# Side-chain swaps in a minibinder against a Streptomyces flavin reductase family protein

The target was a flavin reductase family protein from Streptomyces.

Target sequence: MAIRQLDKPAPEAYRASARQWPTGVAVLTTLDGDDRPHGTTINSLTTIALDPALLLISLRATSRSVAHILRTRSFALSVLAHDQTEEARHYAAPNRAQGAGSPLGEQSRPGPLTGCALLHRACAHFECALDSMQTVADHCLVIGSVLACSAQDTTPLVFSQGMFTSPGAARTASIG

Starting binder: SEEERKEIIDAVKEFGEYLKEYLKEMKANGATRQEMIDLFMAQLFLEYGPDVDSEEDYDIALAEFNKILDALN

Structure prediction before any mutation:
Amino acid sequence: MAIRQLDKPAPEAYRASARQWPTGVAVLTTLDGDDRPHGTTINSLTTIALDPALLLISLRATSRSVAHILRTRSFALSVLAHDQTEEARHYAAPNRAQGAGSPLGEQSRPGPLTGCALLHRACAHFECALDSMQTVADHCLVIGSVLACSAQDTTPLVFSQGMFTSPGAARTASIG
Amino acid sequence: SEEERKEIIDAVKEFGEYLKEYLKEMKANGATRQEMIDLFMAQLFLEYGPDVDSEEDYDIALAEFNKILDALN
Repeated sequence: MAIRQLDKPAPEAYRASARQWPTGVAVLTTLDGDDRPHGTTINSLTTIALDPALLLISLRATSRSVAHILRTRSFALSVLAHDQTEEARHYAAPNRAQGAGSPLGEQSRPGPLTGCALLHRACAHFECALDSMQTVADHCLVIGSVLACSAQDTTPLVFSQGMFTSPGAARTASIG
Repeated sequence: SEEERKEIIDAVKEFGEYLKEYLKEMKANGATRQEMIDLFMAQLFLEYGPDVDSEEDYDIALAEFNKILDALN
């Protein structure tokens, strides 16, 4: 019996379903063709393995970040804290200021291994070397070897149901 | 491409409908038009697909979202 490809989810059903999966929020940083810091917001980070230390991100194949990673073979990730929604919004906007006009210079320091920006006040940082990259449909799956990482004990930013939120923010129960 | 343009317009319409009551509440609570645009665009592009890095895509989305905002007024 051959499987027919006539029935597939409507795009709106897929989006509605995916919205129920909460994610963290990170800023992916790379170096552009002039070795200037570039940053973009993602929620597609997942961990893979401890030994070797690997993680994965998913990016649109046409993104500037994919081109930057292919050239330099490195990138960094700053996992945002609950009070960094303005950073999350800024680096998610495609028309954001670049180069000298970018707030990334004031909001970050260069990573000692990659040169990629590490955002101040983030919950965690990862500096990565490119391990492999695979095009899947209109996206690239990018696997990184973690060269260095650090964490802070702060509440992370969450993206859930199309909105930025934080763990536990809604729980101030009082009996009155 | 025309397919990508349509996909963006459809995403804006769907996400706008999803957030419709939230957008009305923002307006009722005194949010400016620019604040509503900034919130909608950042969250749309994060949900639509990570690292959408195109001024053309932003302009297409903004044009469609302005129609949604005009209908709220």

All structures and binding changes here were computed, and none was checked by experiment.

## Step 1: Y22R/Q43L/F45K

Introducing Y22R/Q43L/F45K increased the binder's predicted affinity. Leu43 gave up glutamine's hydrogen bond to the target's Gly162 backbone but kept touching Phe159, Met163 and Phe164, a greasy patch that plausibly suited leucine. Where Phe45 had rested on target Pro94, Lys45 met Ala92 and hydrogen-bonded to Thr40 and the Thr41 backbone. Arg22 kept tyrosine's contact with target Met163. No single swap could take the credit, and this variant became the parent, the base for further swaps.

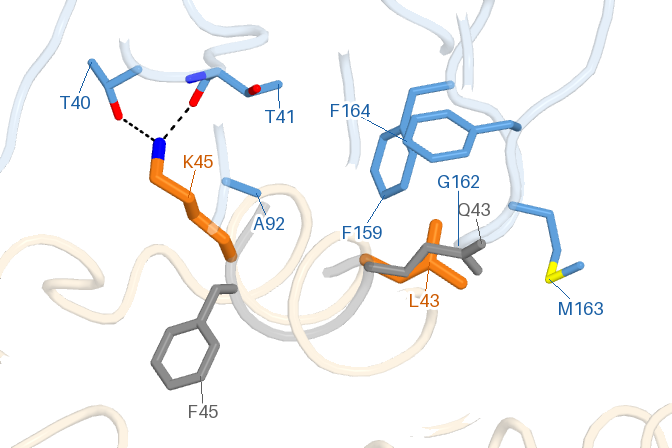
Q43L/F45K, with old side chains in gray, new ones in orange, and target residues including Thr40, Thr41, Phe159 and Phe164 in blue. Here and below, any dashes link polar atoms that lie close in one sampled model; a bond that most other predictions lack is treated as absent in the text.

## Step 2: L46G/Y48F

The computed verdict on L46G/Y48F was greatly reduced binding, and the parent stayed. Leu46 had nestled among target Val25, Thr41, Ile42, Asn43, Phe159 and Phe164, while Tyr48 had hydrogen-bonded to target Arg19. The variant could not be placed reliably, but glycine presumably left that largely nonpolar pocket empty, and phenylalanine lacked the hydroxyl.

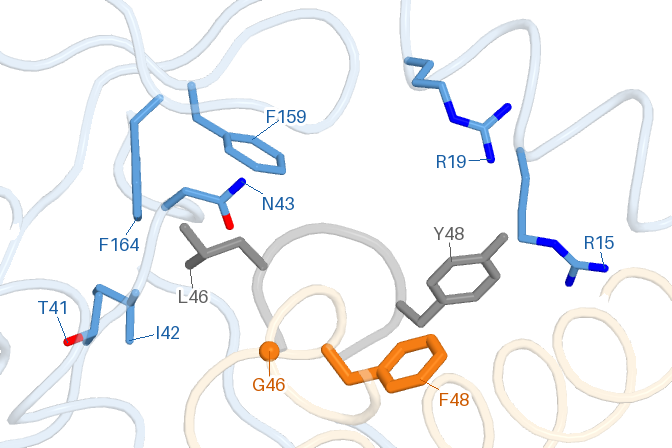
L46G/Y48F laid onto the parent's pose, near target Arg19, Ile42, Phe159 and Phe164.

## Step 3: L39E/Y48W

The L39E/Y48W variant showed improved predicted binding and became the parent. Glu39 turned leucine's contact with target Arg89 into a salt bridge while still touching Phe164. Trp48 lost tyrosine's contacts with target Arg15 and Arg19 and only grazed His139. Binder Asp51 also gained a salt bridge to target Arg60, so charge pairing was a plausible source of the gain.

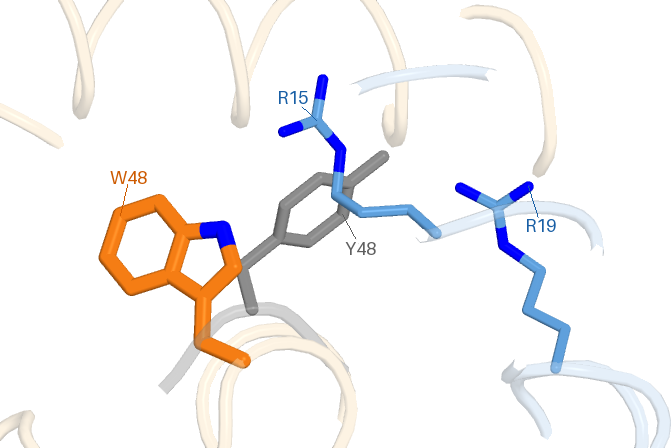
Y48W beside target Arg15 and Arg19.

## Step 4: L43F/L46V

Introducing L43F/L46V sharply decreased predicted affinity. Phe43 lost target Met163 and Phe164, and the shorter Val46 lost target Val25, Ile42 and Phe164, along with a backbone hydrogen bond to Asn43. Both replacements were hydrophobic, suggesting that shape mattered too. Neither was kept.

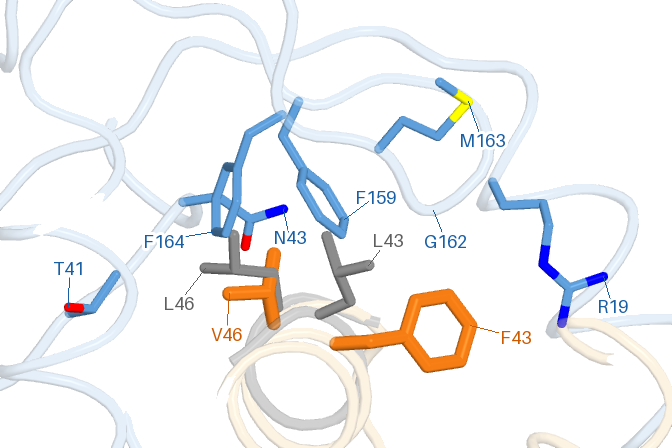
L43F/L46V with target Asn43, Phe159, Met163 and Phe164.

## Step 5: F15W/D38S/E55R

For F15W/D38S/E55R, the predicted verdict was reduced binding, so the parent stood. Trp15 touched target Gly162 as phenylalanine had. Ser38 gave up a salt bridge to target Arg96, and Arg55 lost glutamate's hydrogen bond to target Asn95. Removing acids beside an arginine-bearing loop may have been the cost.

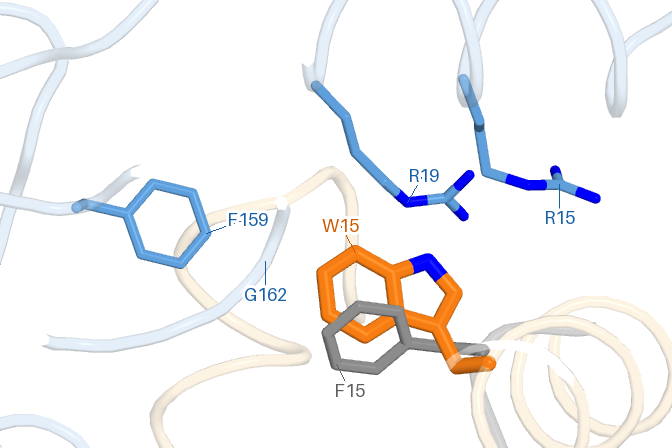
F15W near target Arg15, Arg19, Phe159 and Gly162.

## Step 6: E39P/D51E/E55R

The E39P/D51E/E55R variant showed weaker modelled binding and was dropped. The salt bridges to target Arg89 and Arg60 disappeared, as did the hydrogen bond to Asn95. The binder shifted, bringing its Arg22, Pro39 and Leu43 against target Ile175. Proline may also have strained the binder's second helix.

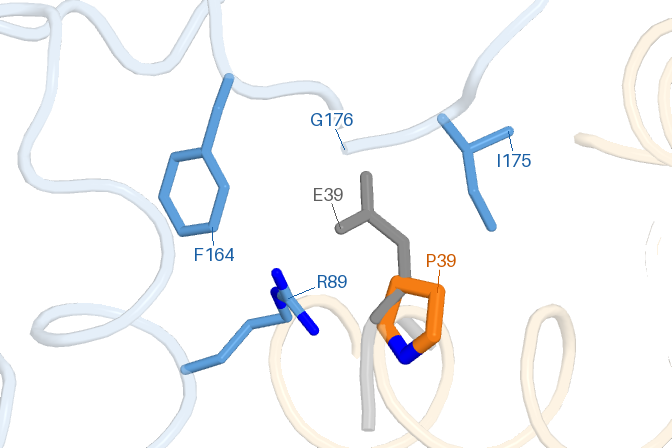
E39P with target Arg89, Phe164 and Ile175.

## Step 7: L46A/P50E

Introducing L46A/P50E lowered the expected affinity, leaving the parent in place. Ala46 held on to target Phe159 and the backbone hydrogen bond to Asn43, but no longer reached Val25, Ile42 or Phe164, probably underfilling the pocket. Glu50 picked up a contact with target Arg60 while binder Asp51 stopped leaning on it.

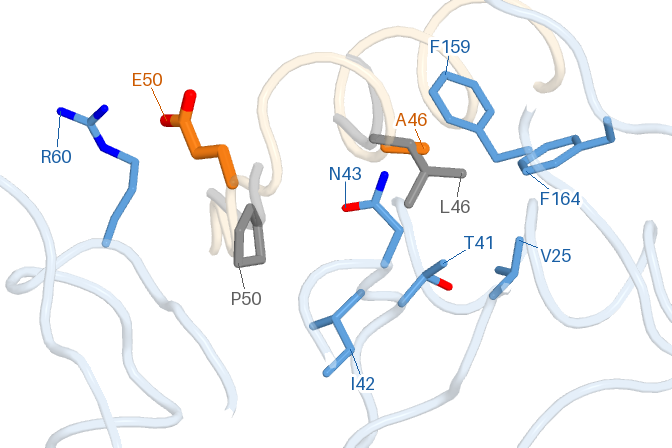
L46A/P50E with target Val25, Ile42, Arg60 and Phe159.

## Step 8: F15E/L46F/E55V

The verdict on F15E/L46F/E55V was much weaker predicted binding, and it was discarded. Glu15 traded target Gly162 for salt bridges to Arg15 and Arg19, while Val55 lost the hydrogen bond to target Asn95. Phe46 stayed in the pocket but missed target Val25, and binder Leu43 came off target Met163 and Phe164. The larger ring may have pushed the helix outward.

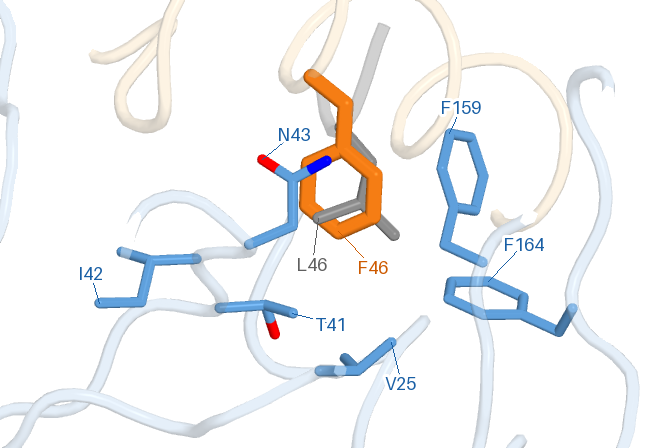
L46F among target Val25, Ile42, Phe159 and Phe164.

## Step 9: E47A/Y58W

The E47A/Y58W variant showed better computed binding and became the parent. Ala47 still touched target Arg19 but lost the salt bridge to it and the contact with Arg15. Trp58 lay on target Ala93 and Pro94, as tyrosine had. Binder Phe15 and Trp48 newly reached target Arg19 and Tyr14, respectively, so closer packing may have outweighed the lost charge pair.

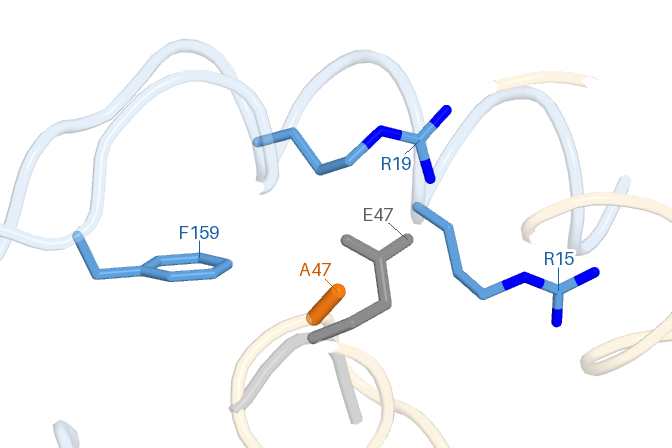
E47A beside target Arg15, Arg19 and Phe159.

## Step 10: L19A/L43E/L46F

Introducing L19A/L43E/L46F cut predicted affinity severely, and the parent was retained. No trustworthy complex emerged. Leu19 had only skimmed target Gly162 and Met163, so the likelier problems were Glu43 bringing a charge to the greasy patch and Phe46 crowding the pocket.

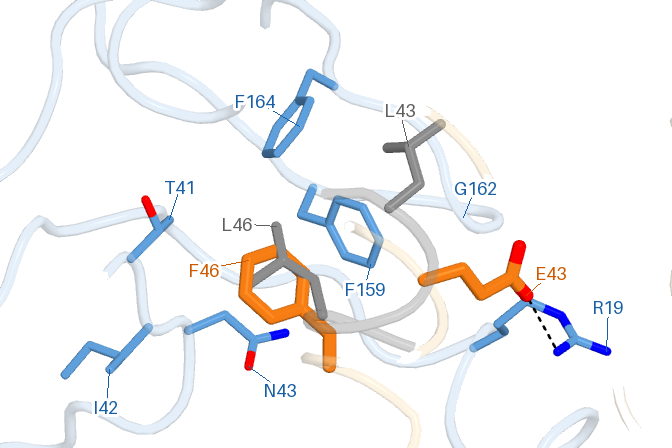
L43E/L46F with target Ile42, Phe159, Gly162 and Phe164.

## Step 11: E14K/R22H/E39R

The modelled verdict on E14K/R22H/E39R was far poorer binding, with no dependable placement, and it was set aside. Glu14 had paired with target Arg15 and Arg19, and Glu39 with target Arg89, so reversing both charges probably caused repulsion. The effect of replacing Arg22, which had touched target Met163, could not be separated out.

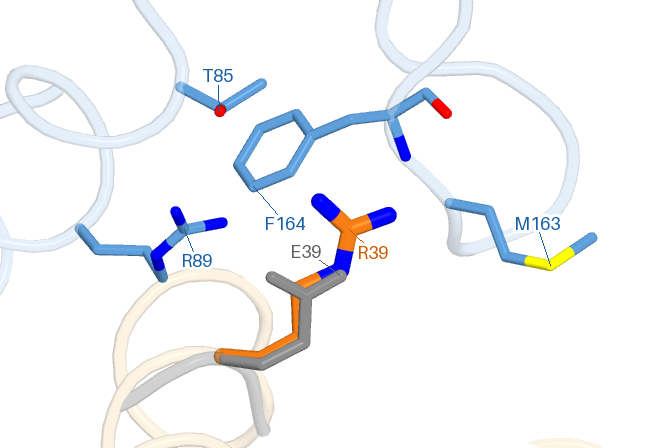
E39R laid onto the parent's pose, near target Arg89 and Phe164.

## Step 12: L43I/D53H

The L43I/D53H variant showed greatly reduced predicted binding and was not kept. Like Phe43 earlier, Ile43 retained target Phe159 and Gly162 but lost Met163 and Phe164. Binder Phe15 also left target Gly162. Binder position 53 made only glancing contacts before and after, which pointed toward isoleucine's branching near the backbone as the trouble.

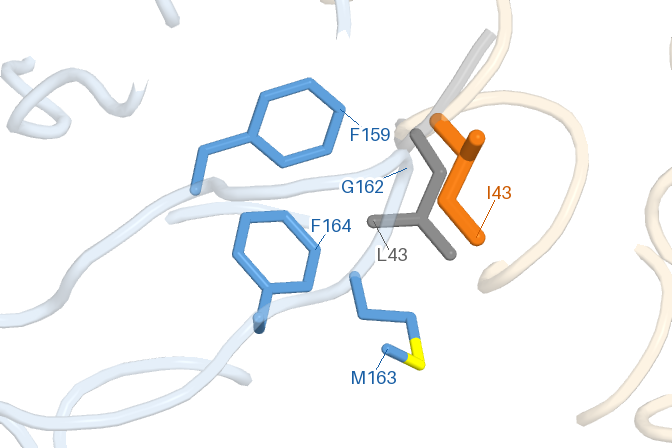
L43I with target Phe159, Gly162, Met163 and Phe164.

## Step 13: L46Y/A47P/D53P

Introducing L46Y/A47P/D53P greatly decreased computed affinity, and the parent remained. With no reliable structure, the causes were conjecture. Tyrosine brought bulk and a hydroxyl to leucine's pocket, and Pro47 may have distorted the helix where alanine had touched target Arg19. Pro53 may have constrained the following loop.

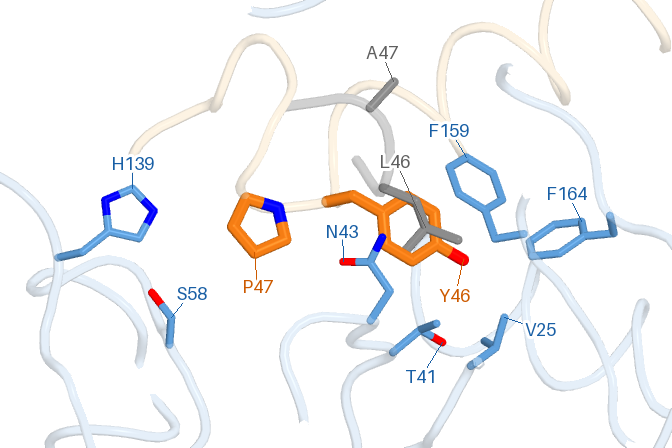
L46Y/A47P with target Val25, Asn43, His139 and Phe159.

## Step 14: R22Q/E39A/K45D

The predicted verdict on R22Q/E39A/K45D was a large loss of binding, so it went no further. Gln22 preserved the contact with target Met163, but Ala39 could not form the salt bridge to target Arg89. Asp45 lost lysine's hydrogen bonds to target Thr40 and Thr41, probably because it was shorter and its side chain could not donate them.

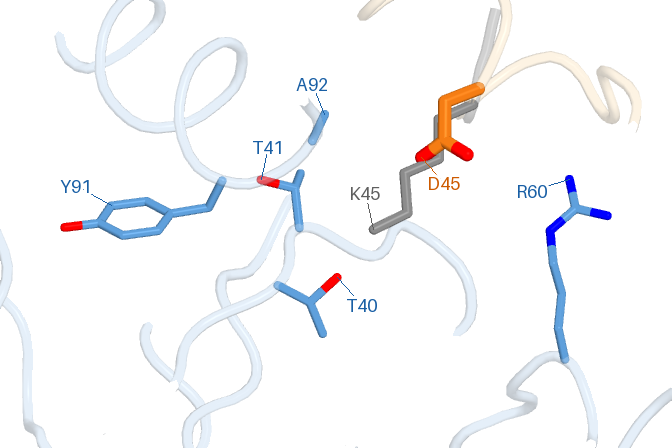
K45D near target Thr40, Thr41, Arg60 and Ala92.

## Step 15: D38P/P50G

The D38P/P50G variant showed essentially unchanged predicted binding and did not replace the parent. Pro38 rested against target Arg89 as aspartate had, and Gly50 gave up only a faint touch on target Arg60. Binder Glu55 gained a hydrogen bond to the target's Arg96 backbone, without evident net benefit.

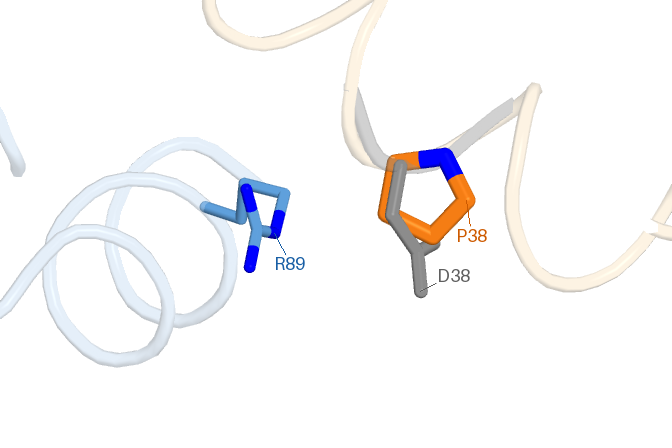
D38P beside target Arg89.

## Step 16: G49F/P50G/D51L

Introducing G49F/P50G/D51L raised predicted affinity, giving a new parent. Gly49 had made no lasting contact, whereas Phe49 settled against target Tyr14 and Ala18 and hydrogen-bonded through its backbone to His139. The Gly50 backbone bonded to target Arg60, which Leu51 touched less than aspartate had. The added aromatic contact, perhaps helped by glycine's flexibility, apparently outweighed losses that included binder Glu14's salt bridge to target Arg19 and binder Leu46's backbone bond to target Asn43.

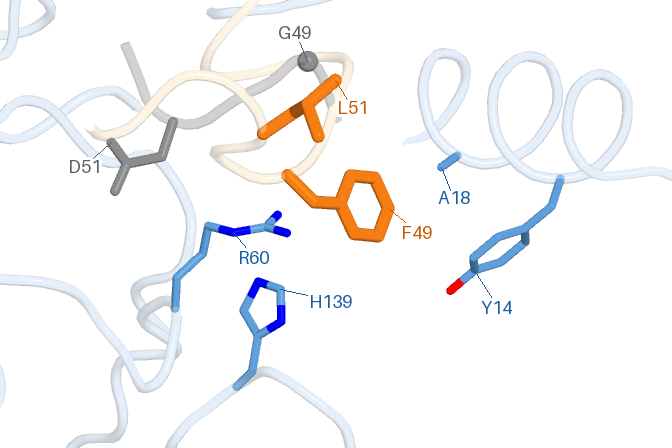
G49F/D51L, with the old binder laid onto the new pose, near target Tyr14, Ala18, Arg60 and His139.

## Step 17: E39R/L46K

The computed verdict on E39R/L46K was drastically reduced binding, and the parent held. No credible bound arrangement was found. Arg39 presumably repelled target Arg89, glutamate's former partner, while Lys46 would have buried a charge in the hydrophobic pocket.

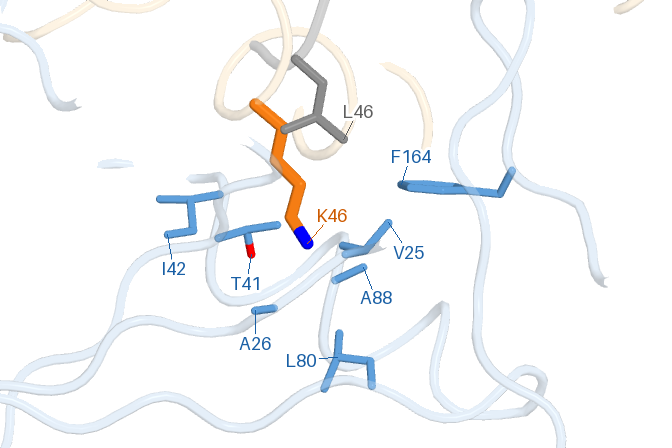
L46K laid onto the parent's pose, among target Val25, Thr41, Ile42 and Phe164.

## What the predictions favored

The best design came from step 16 and was predicted to bind far better than the start. It carried Y22R/L39E/Q43L/F45K/E47A/Y48W/G49F/P50G/D51L/Y58W.

Final binder: SEEERKEIIDAVKEFGEYLKERLKEMKANGATRQEMIDEFMALLKLAWFGLVDSEEDWDIALAEFNKILDALN

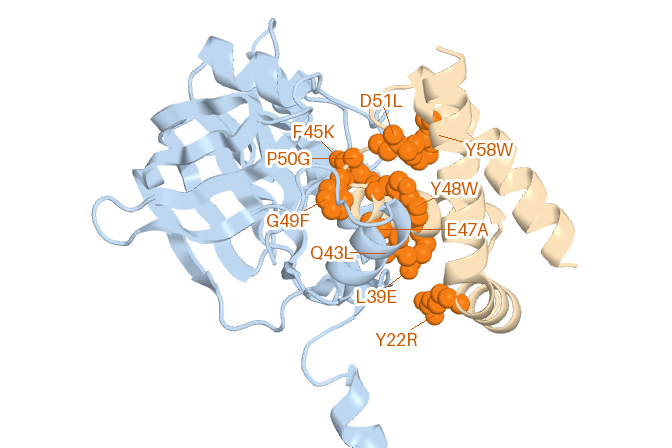
The final complex, with the target in pale blue, the binder in pale orange and side chains that differ from the start as orange spheres.

Swaps always came in groups, so preferences at single positions were inferences. The predictions most consistently favored two leucines on the binder's second helix: Leu43 across target Phe159, Gly162, Met163 and Phe164, and Leu46 among target Val25, Ile42, Asn43, Phe159 and Phe164. Every variant that replaced either one fared worse.

Around that core, they favored acids at binder positions 14 and 39, facing target Arg15 and Arg89, and a long hydrogen-bond donor, Lys45, reaching target Thr40 and Thr41. Aromatics covered the edges: binder Tyr18 on target Arg19 and Gln161, Phe49 on target Tyr14 and Ala18, and Trp58 on target Ala93 and Pro94. Not every acid was needed, since binder Glu47 and Asp51 were both replaced in improved designs.

The predictions argued against resizing, rebranching or charging either core leucine, against positive charges at binder positions 14 and 39, and against a short acid in place of Lys45.